The target is a bAvd-like domain-containing protein from Bacteroidota, and the sequence shown may be just one domain of it. The binding site is a mostly helical surface where aromatic and aliphatic side chains lie alongside a few charged ones.

The target sequence is: MAIYDNLPVFKETYDLLLQFIRLSNGLQRDFRYTIGERLRSVMMDLCIDIYRANADREKLTFIATAREKVVAIKIQIRVLHDTRQISTKQYAQLIDHIESISKQLASWNKYVKKQRTENELK

The starting design is an 85-residue minibinder: NEFSDYLDEILEGPDITKEQAEKALELQNKAREKATAAGDKHSLIEIAAQASALAERYSESKEGDPELVKEIRESKEAAYAAFLN

The predicted pose of the binder on its target:
Amino acid sequence: MAIYDNLPVFKETYDLLLQFIRLSNGLQRDFRYTIGERLRSVMMDLCIDIYRANADREKLTFIATAREKVVAIKIQIRVLHDTRQISTKQYAQLIDHIESISKQLASWNKYVKKQRTENELK
Amino acid sequence: NEFSDYLDEILEGPDITKEQAEKALELQNKAREKATAAGDKHSLIEIAAQASALAERYSESKEGDPELVKEIRESKEAAYAAFLN
């Protein structure tokens, strides 16, 4: 499907999900079946939010819920690092991805708001 | 794909009829089976997102049937499970 090739924030979110799935195989059992599964689920739902934002006319709602999930993901990745479940290198790689996604969502949100204001002034 | 095209069509209308939802679910299942057989994980995540949109809109529609909404959500979870395998 074309969204992966044509929407950079979707591609990066999907790639983050795949990276986390591979990383999660190395988590201790208790973490894998709790925070690991929850993180995987939230990242999947983030992909869904971004897909919905791209496809739907009411984009701001889906962008807002996506940005909430970014915050939740950052917190849980931090917990994995603080509990020594992932290395500092793994943490840095995941945070680089999620911060890039966060910036793209913020820019998308600003763009959509600007287009609404311009349409209302016409 | 046929599921994406049909879903785009029915989501433009104000309400989704039960017949439209049943056809969309059939197409959803076919798309998931094809993507699963091909190992196409990219398509599986997109099918799950599309199924989420379908379930939400149909559940809010006048003809919304809780059992059919449940079936659509179960098929979405099957796409999710196939993606993780």

All structures and binding effects described here are inferred by computation, and none has been observed in an experiment.

The binder's third helix runs past the target's M1, Y4, Y14, Y51 and R52, while its fourth meets the target's L17, I21 and M44. Each mutant carries replacements in the binder and is built from, and compared with, the running best, which at first is the starting design.

What does A48G+E56Q do to the starting design? The mutant is predicted to bind worse, and it cannot be placed reliably on the target. Binder A48 only grazes target I48, but E56 forms a salt bridge with target R52. Glutamine gives up that charge and glycine tends to loosen a helix, so either replacement could be responsible.

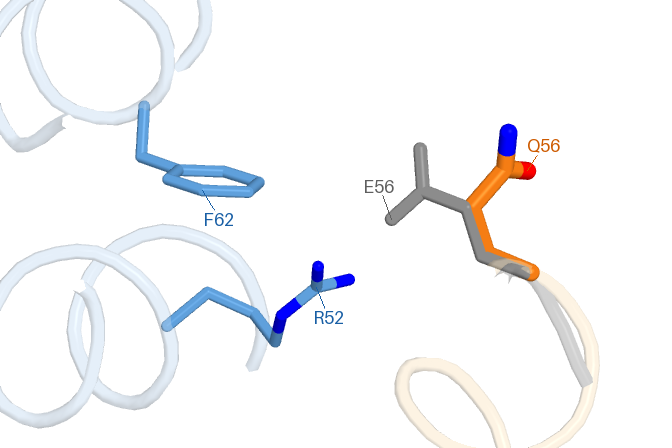
E56Q is overlaid on the earlier pose near target R52 and F62, with the old side chain in gray, the new one in orange and target residues in blue. In every panel, a dashed line is a polar contact in that particular model; the description keeps to bonds found in a majority of the models.

How does H42Y+Q50N fare? It comes out ahead in the prediction and becomes the running best. Binder Y42 keeps the histidine's contacts with target M1 and Y4 and exchanges Y14 for I3 and F10. The shorter N50 loses a hydrogen bond to target Y51. Nearby, binder S52 gains a hydrogen bond to target R52 as binder A53 draws away from it. The larger ring may suit this hydrophobic corner, though neither replacement is tested alone.

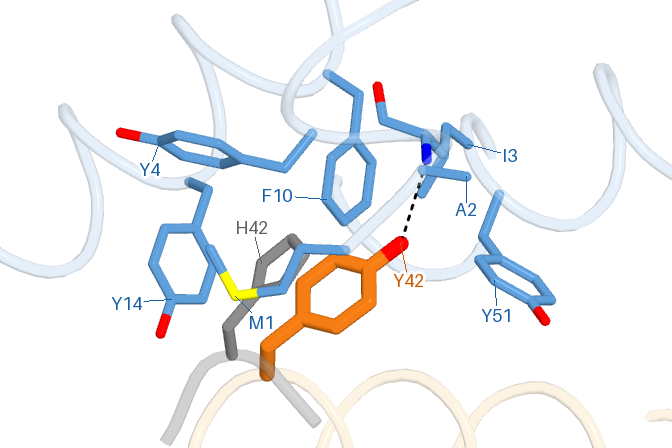
H42Y is shown with target M1, I3, Y4, F10 and Y14.

What follows from I45V+A53E? The modelled interaction gets much weaker, with no dependable placement, so the running best stands. Binder I45 rests against target F10 and Y14, which a shorter valine may struggle to reach. Binder A53 barely meets target R52, and although a glutamate there might seem a natural partner for arginine, nothing shows such a pair forming.

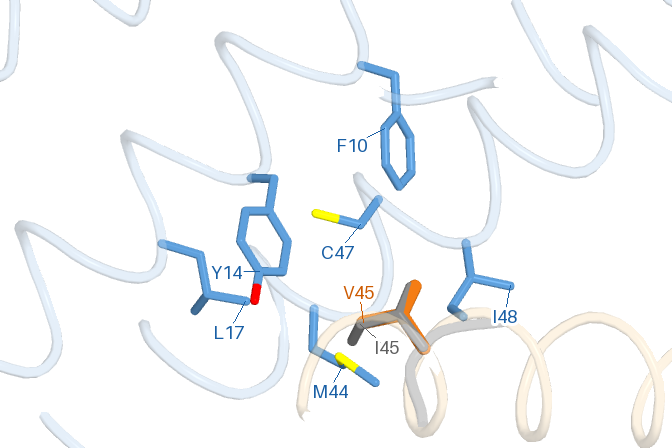
I45V is shown among target F10, Y14, M44 and C47.

Does Y80K change the prediction? Yes, this is a far better predicted binder, and it is carried forward. Binder Y80 lies against target M44 and I48 and donates a hydrogen bond to D45. Lysine keeps both nonpolar contacts and makes a salt bridge with that aspartate. The likely advantage is that its hydrocarbon stem suits the greasy surface while its charged tip complements the acid. Elsewhere, binder A53 regains target R52, and binder E56 comes close to the like-charged target D56.

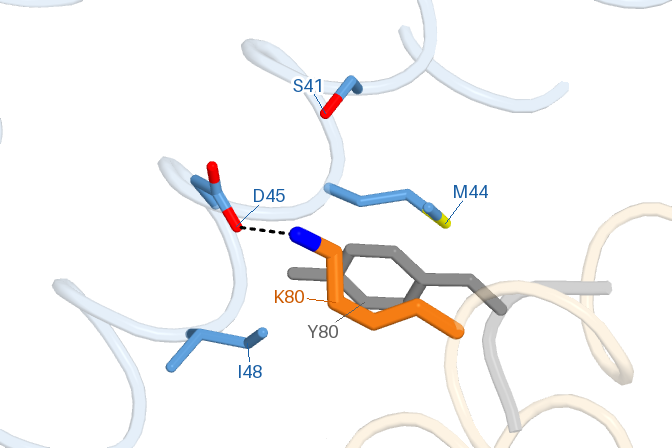
Y80K is shown beside target S41, M44, D45 and I48.

Where does E46K+E56V stand? It comes out far behind in the prediction, and its position on the target is uncertain. In the running best, binder E46 leans on target Y51 and binder E56 pairs with target R52. Valine would relieve any repulsion from target D56 but also forfeit the salt bridge. That loss is a plausible cost, although the charge reversal at position 46 may matter too.

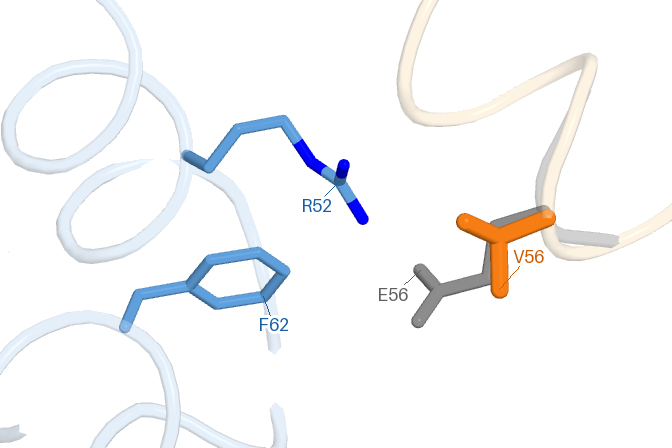
E56V is overlaid on the earlier pose beside target R52 and F62.

What is the effect of K80F? It is predicted to be strongly deleterious. The ring touches target L17 and C47 as well as M44 and I48, but cannot pair with D45. The binder shifts, its K76 takes up that salt bridge, and its Y42 loses target I3, Y4 and F10. Extra hydrophobic contact in one place appears to come at the expense of the fit elsewhere.

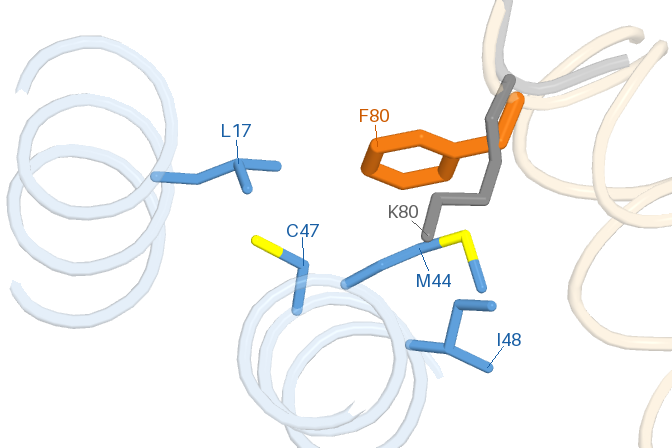
K80F is shown with target L17, M44, C47 and I48, the old binder overlaid on the new pose.

How does I45W+A49Y compare? This mutant is predicted to bind much worse, and no trustworthy arrangement of the complex emerges. Binder I45 already sits against target F10 and M44, and binder A49 against target Y51. Two bulky rings probably crowd a face that fits closely, though their separate effects are unknown.

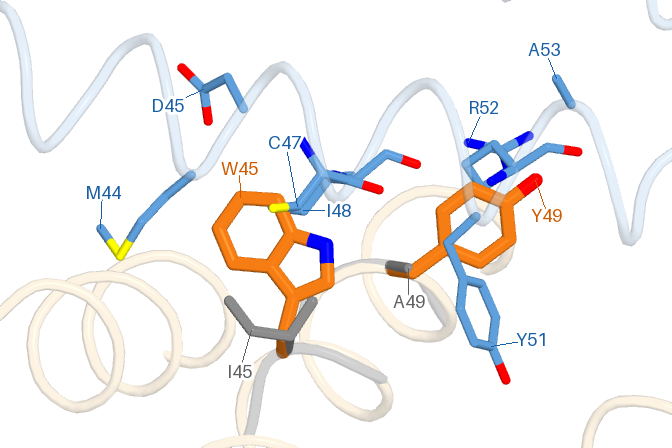
I45W+A49Y is overlaid on the earlier pose near target M44, I48, Y51 and R52.

What happens with Y42V+E46F? The modelled interaction gets weaker. Binder Y42 covers target M1, I3, Y4 and F10, whereas valine reaches only M1 and Y14. Binder F46 retains the glutamate's contact with target Y51 and picks up I3 and F10. Covering those residues from position 46 apparently does not substitute for a large side chain at 42, though the phenylalanine could carry its own cost.

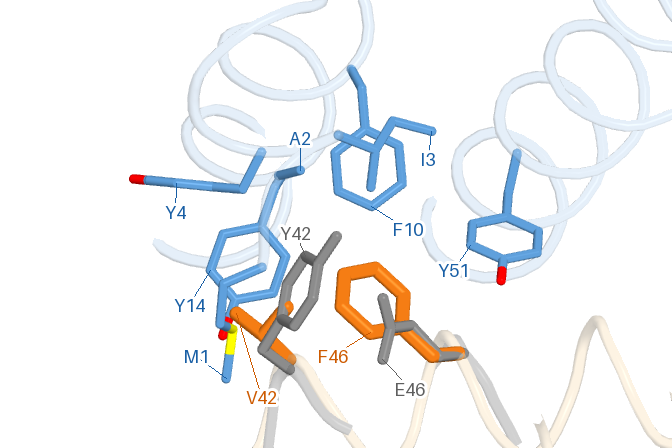
Y42V+E46F is shown with target M1, I3, Y4, F10, Y14 and Y51.

What does K41Y bring? It is predicted to be neutral and is not kept. Lysine and tyrosine alike only brush target Y14, suggesting that binder position 41 is peripheral. Other contacts rearrange with little net effect: binder I45 gains target C47, while binder Y42, F83 and L84 lose target Y4, Y14 and M44, respectively.

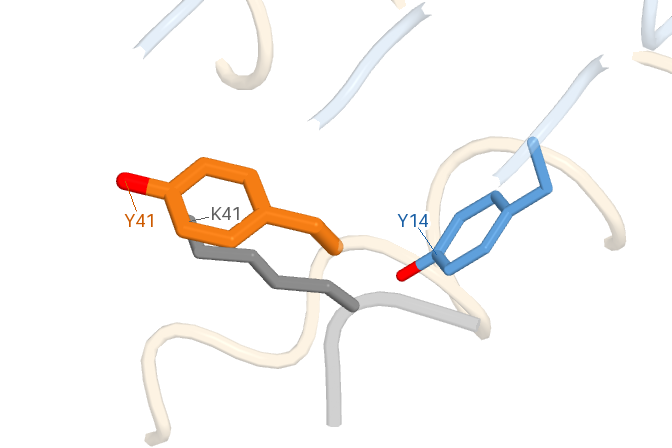
K41Y is shown next to target Y14.

How does the design respond to E46A+A49G? It comes out about level in the prediction, and the running best is unchanged. Binder A46 still touches target Y51, so that contact does not seem to need a charge. Glycine at 49 largely withdraws from the same tyrosine, but binder N50 now settles against it and forms a hydrogen bond, which may compensate.

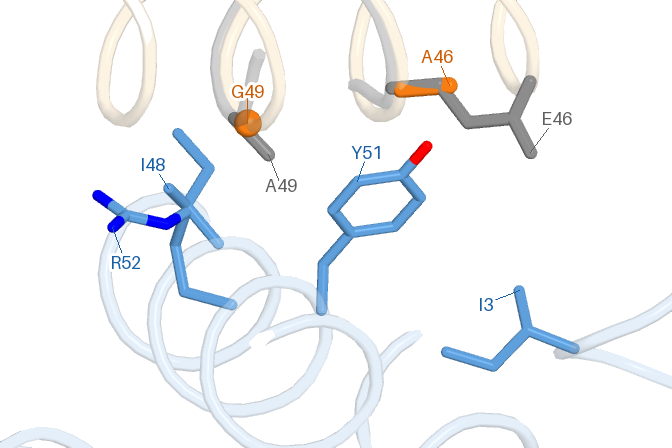
E46A+A49G is shown with target I3, I48, Y51 and R52.

Where does Y42R+S52Q land? It is predicted to bind better and becomes the running best. Binder R42 lies along target M1, Y4 and Y14, giving up the tyrosine's I3 and F10. Binder Q52 hydrogen-bonds to target R52, as the serine does. Binder E56 is no longer close to target D56, and binder F83 loses target I21. Less repulsion between the acids could help, but the contacts do not clearly explain the gain or assign it to either replacement.

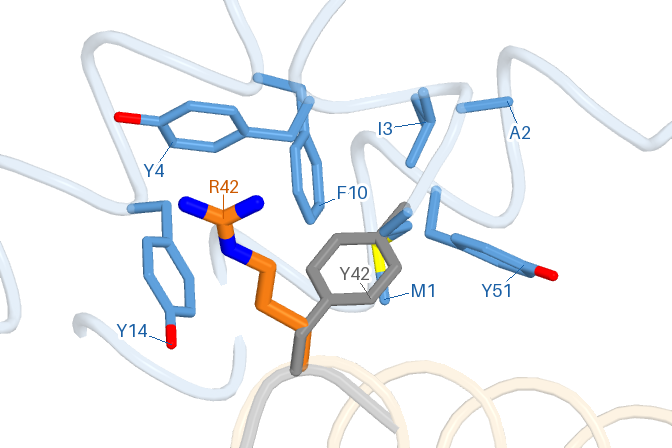
Y42R is shown among target M1, I3, Y4, F10 and Y14.

What comes of I45L+K80L? The result is a far poorer predicted binder. Binder I45 fits among target F10, Y14, M44 and C47, while the differently branched leucine keeps only Y14 and C47. Binder L80 loses the salt bridge to target D45 and scarcely reaches M44 and I48. Binder A48 and Q52 also let go of target I48 and R52. Both positions lose contacts, so hydrophobic character alone seems insufficient.

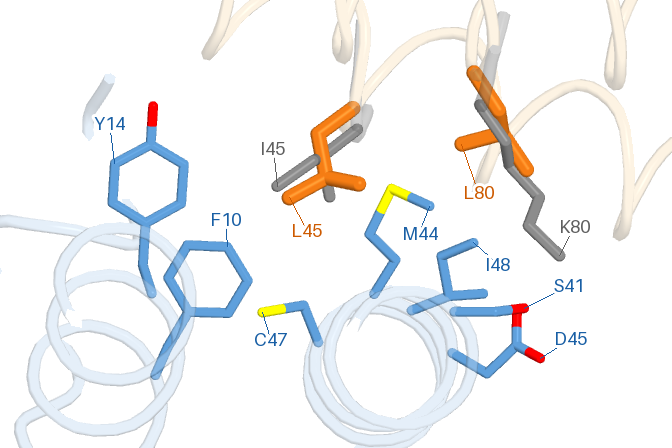
I45L+K80L is shown with target F10, Y14, M44, D45, C47 and I48.

What does K80F do now that the binder carries R42 and Q52? It again comes out behind in the prediction, though less severely. The ring contacts target L17, M44, C47 and I48, the binder moves, and its K76 replaces K80 as the partner of target D45. Binder R42 loses target Y4 and Y14, and binder I45 loses target F10. The recurrence suggests that lysine at 80 helps hold the whole binder in register.

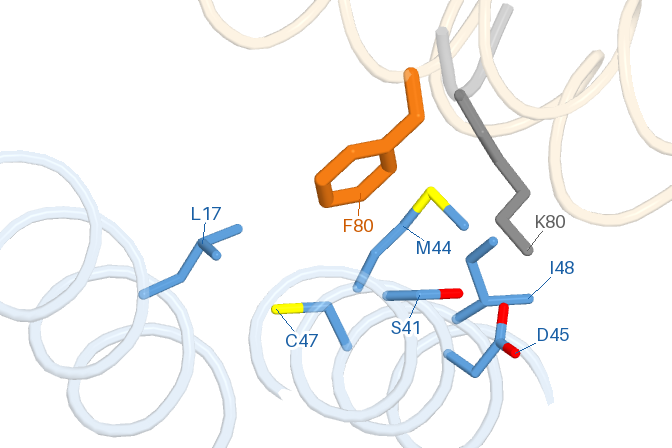
K80F is shown beside target L17, M44, D45, C47 and I48.

How does F83R turn out? It is predicted to be strongly deleterious, leaving the binder without a reliable docking position. Binder F83 nestles against target Y14, L17 and M44. Arginine would bring a charge into this largely nonpolar patch, probably shedding water with no acidic partner to repay the cost.

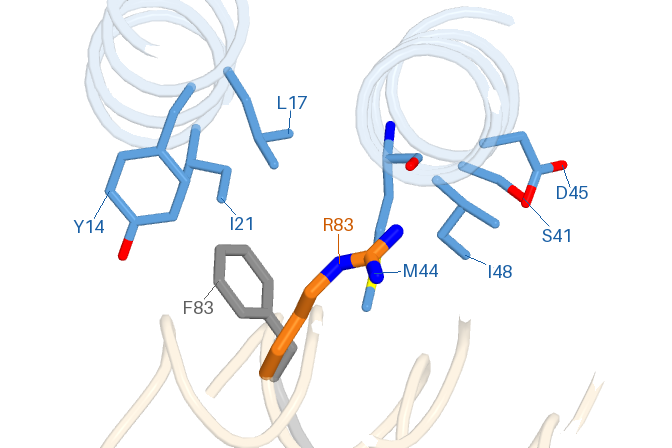
F83R is overlaid on the earlier pose near target Y14, L17, I21 and M44.

What is the outcome of R42H+A53Y? The modelled interaction gets much weaker. Binder H42 keeps the arginine's partners and adds a hydrogen bond to target Y14. Binder Y53 extends beyond the alanine's contact with target R52 to D56 and F62, hydrogen-bonding to D56 and the R52 backbone. Yet the binder shifts, and its A49 and Q52 lose their hold on target R52. The displacement may outweigh the new bonds, which alone would suggest a gain.

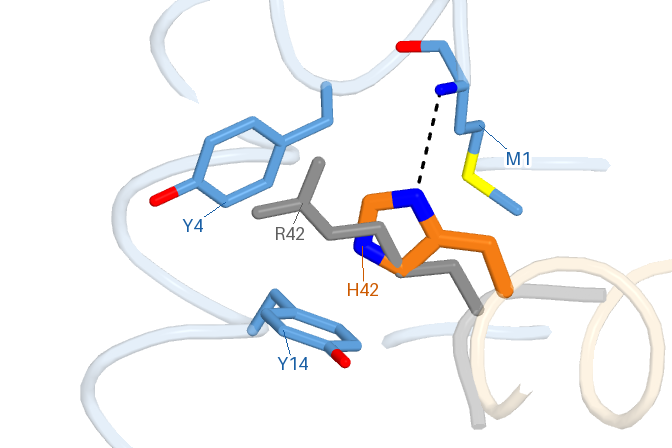
R42H is shown with target M1, Y4 and Y14.

How does A53E+K80N perform? It is predicted to bind far worse. Binder E53 hardly touches target R52, which the alanine does contact, and no salt bridge forms. The short, neutral N80 retains target M44 but loses I48 and the pairing with D45. Binder A48 and Q52 also lose target I48 and R52. The result fits the other losses of K80, although E53 may share the blame.

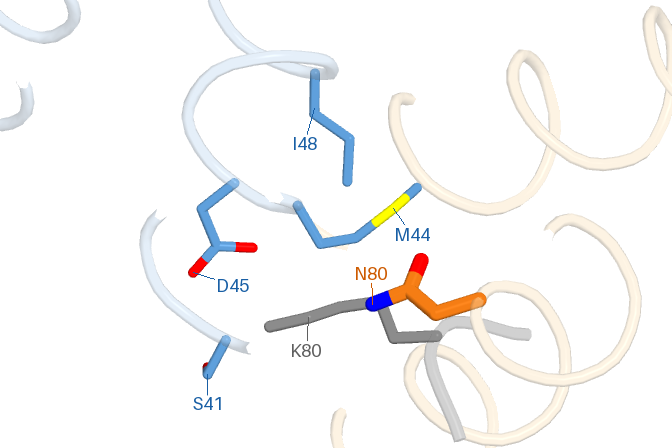
K80N is shown beside target S41, M44, D45 and I48.

The overall best is the design reached with Y42R+S52Q, which differs from the start by H42R+Q50N+S52Q+Y80K. It is a far better predicted binder than the starting design, and its interface is modelled with confidence.

Its sequence is: NEFSDYLDEILEGPDITKEQAEKALELQNKAREKATAAGDKRSLIEIAANAQALAERYSESKEGDPELVKEIRESKEAAKAAFLN

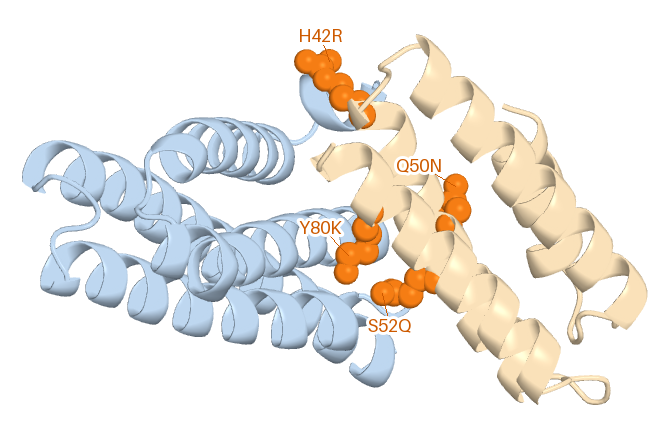
The whole final complex is shown with the target in pale blue, the binder in pale orange and the side chains that differ from the start as orange spheres.

On the binder's fourth helix, the predictions favor lysine at 80, lying across target M44 and I48 and pairing with D45, and a hydrophobic ring at 83 against target Y14, L17 and M44. These preferences have the firmest support, since single replacements test them.

On the third helix, where the evidence comes mostly from paired replacements, they favor isoleucine at 45, arginine or tyrosine at 42 against the target's N-terminal residues, and small side chains at 49 and 53. Target R52 appears best served by a hydrogen-bonding residue at binder position 52 and a glutamate at 56. Binder position 41 tolerates tyrosine, and 46 appears to tolerate alanine. The predictions argue against removing the positive charge at 80, introducing one at 83, neutralizing 56, or crowding 45, 49 and 53 with large aromatic rings.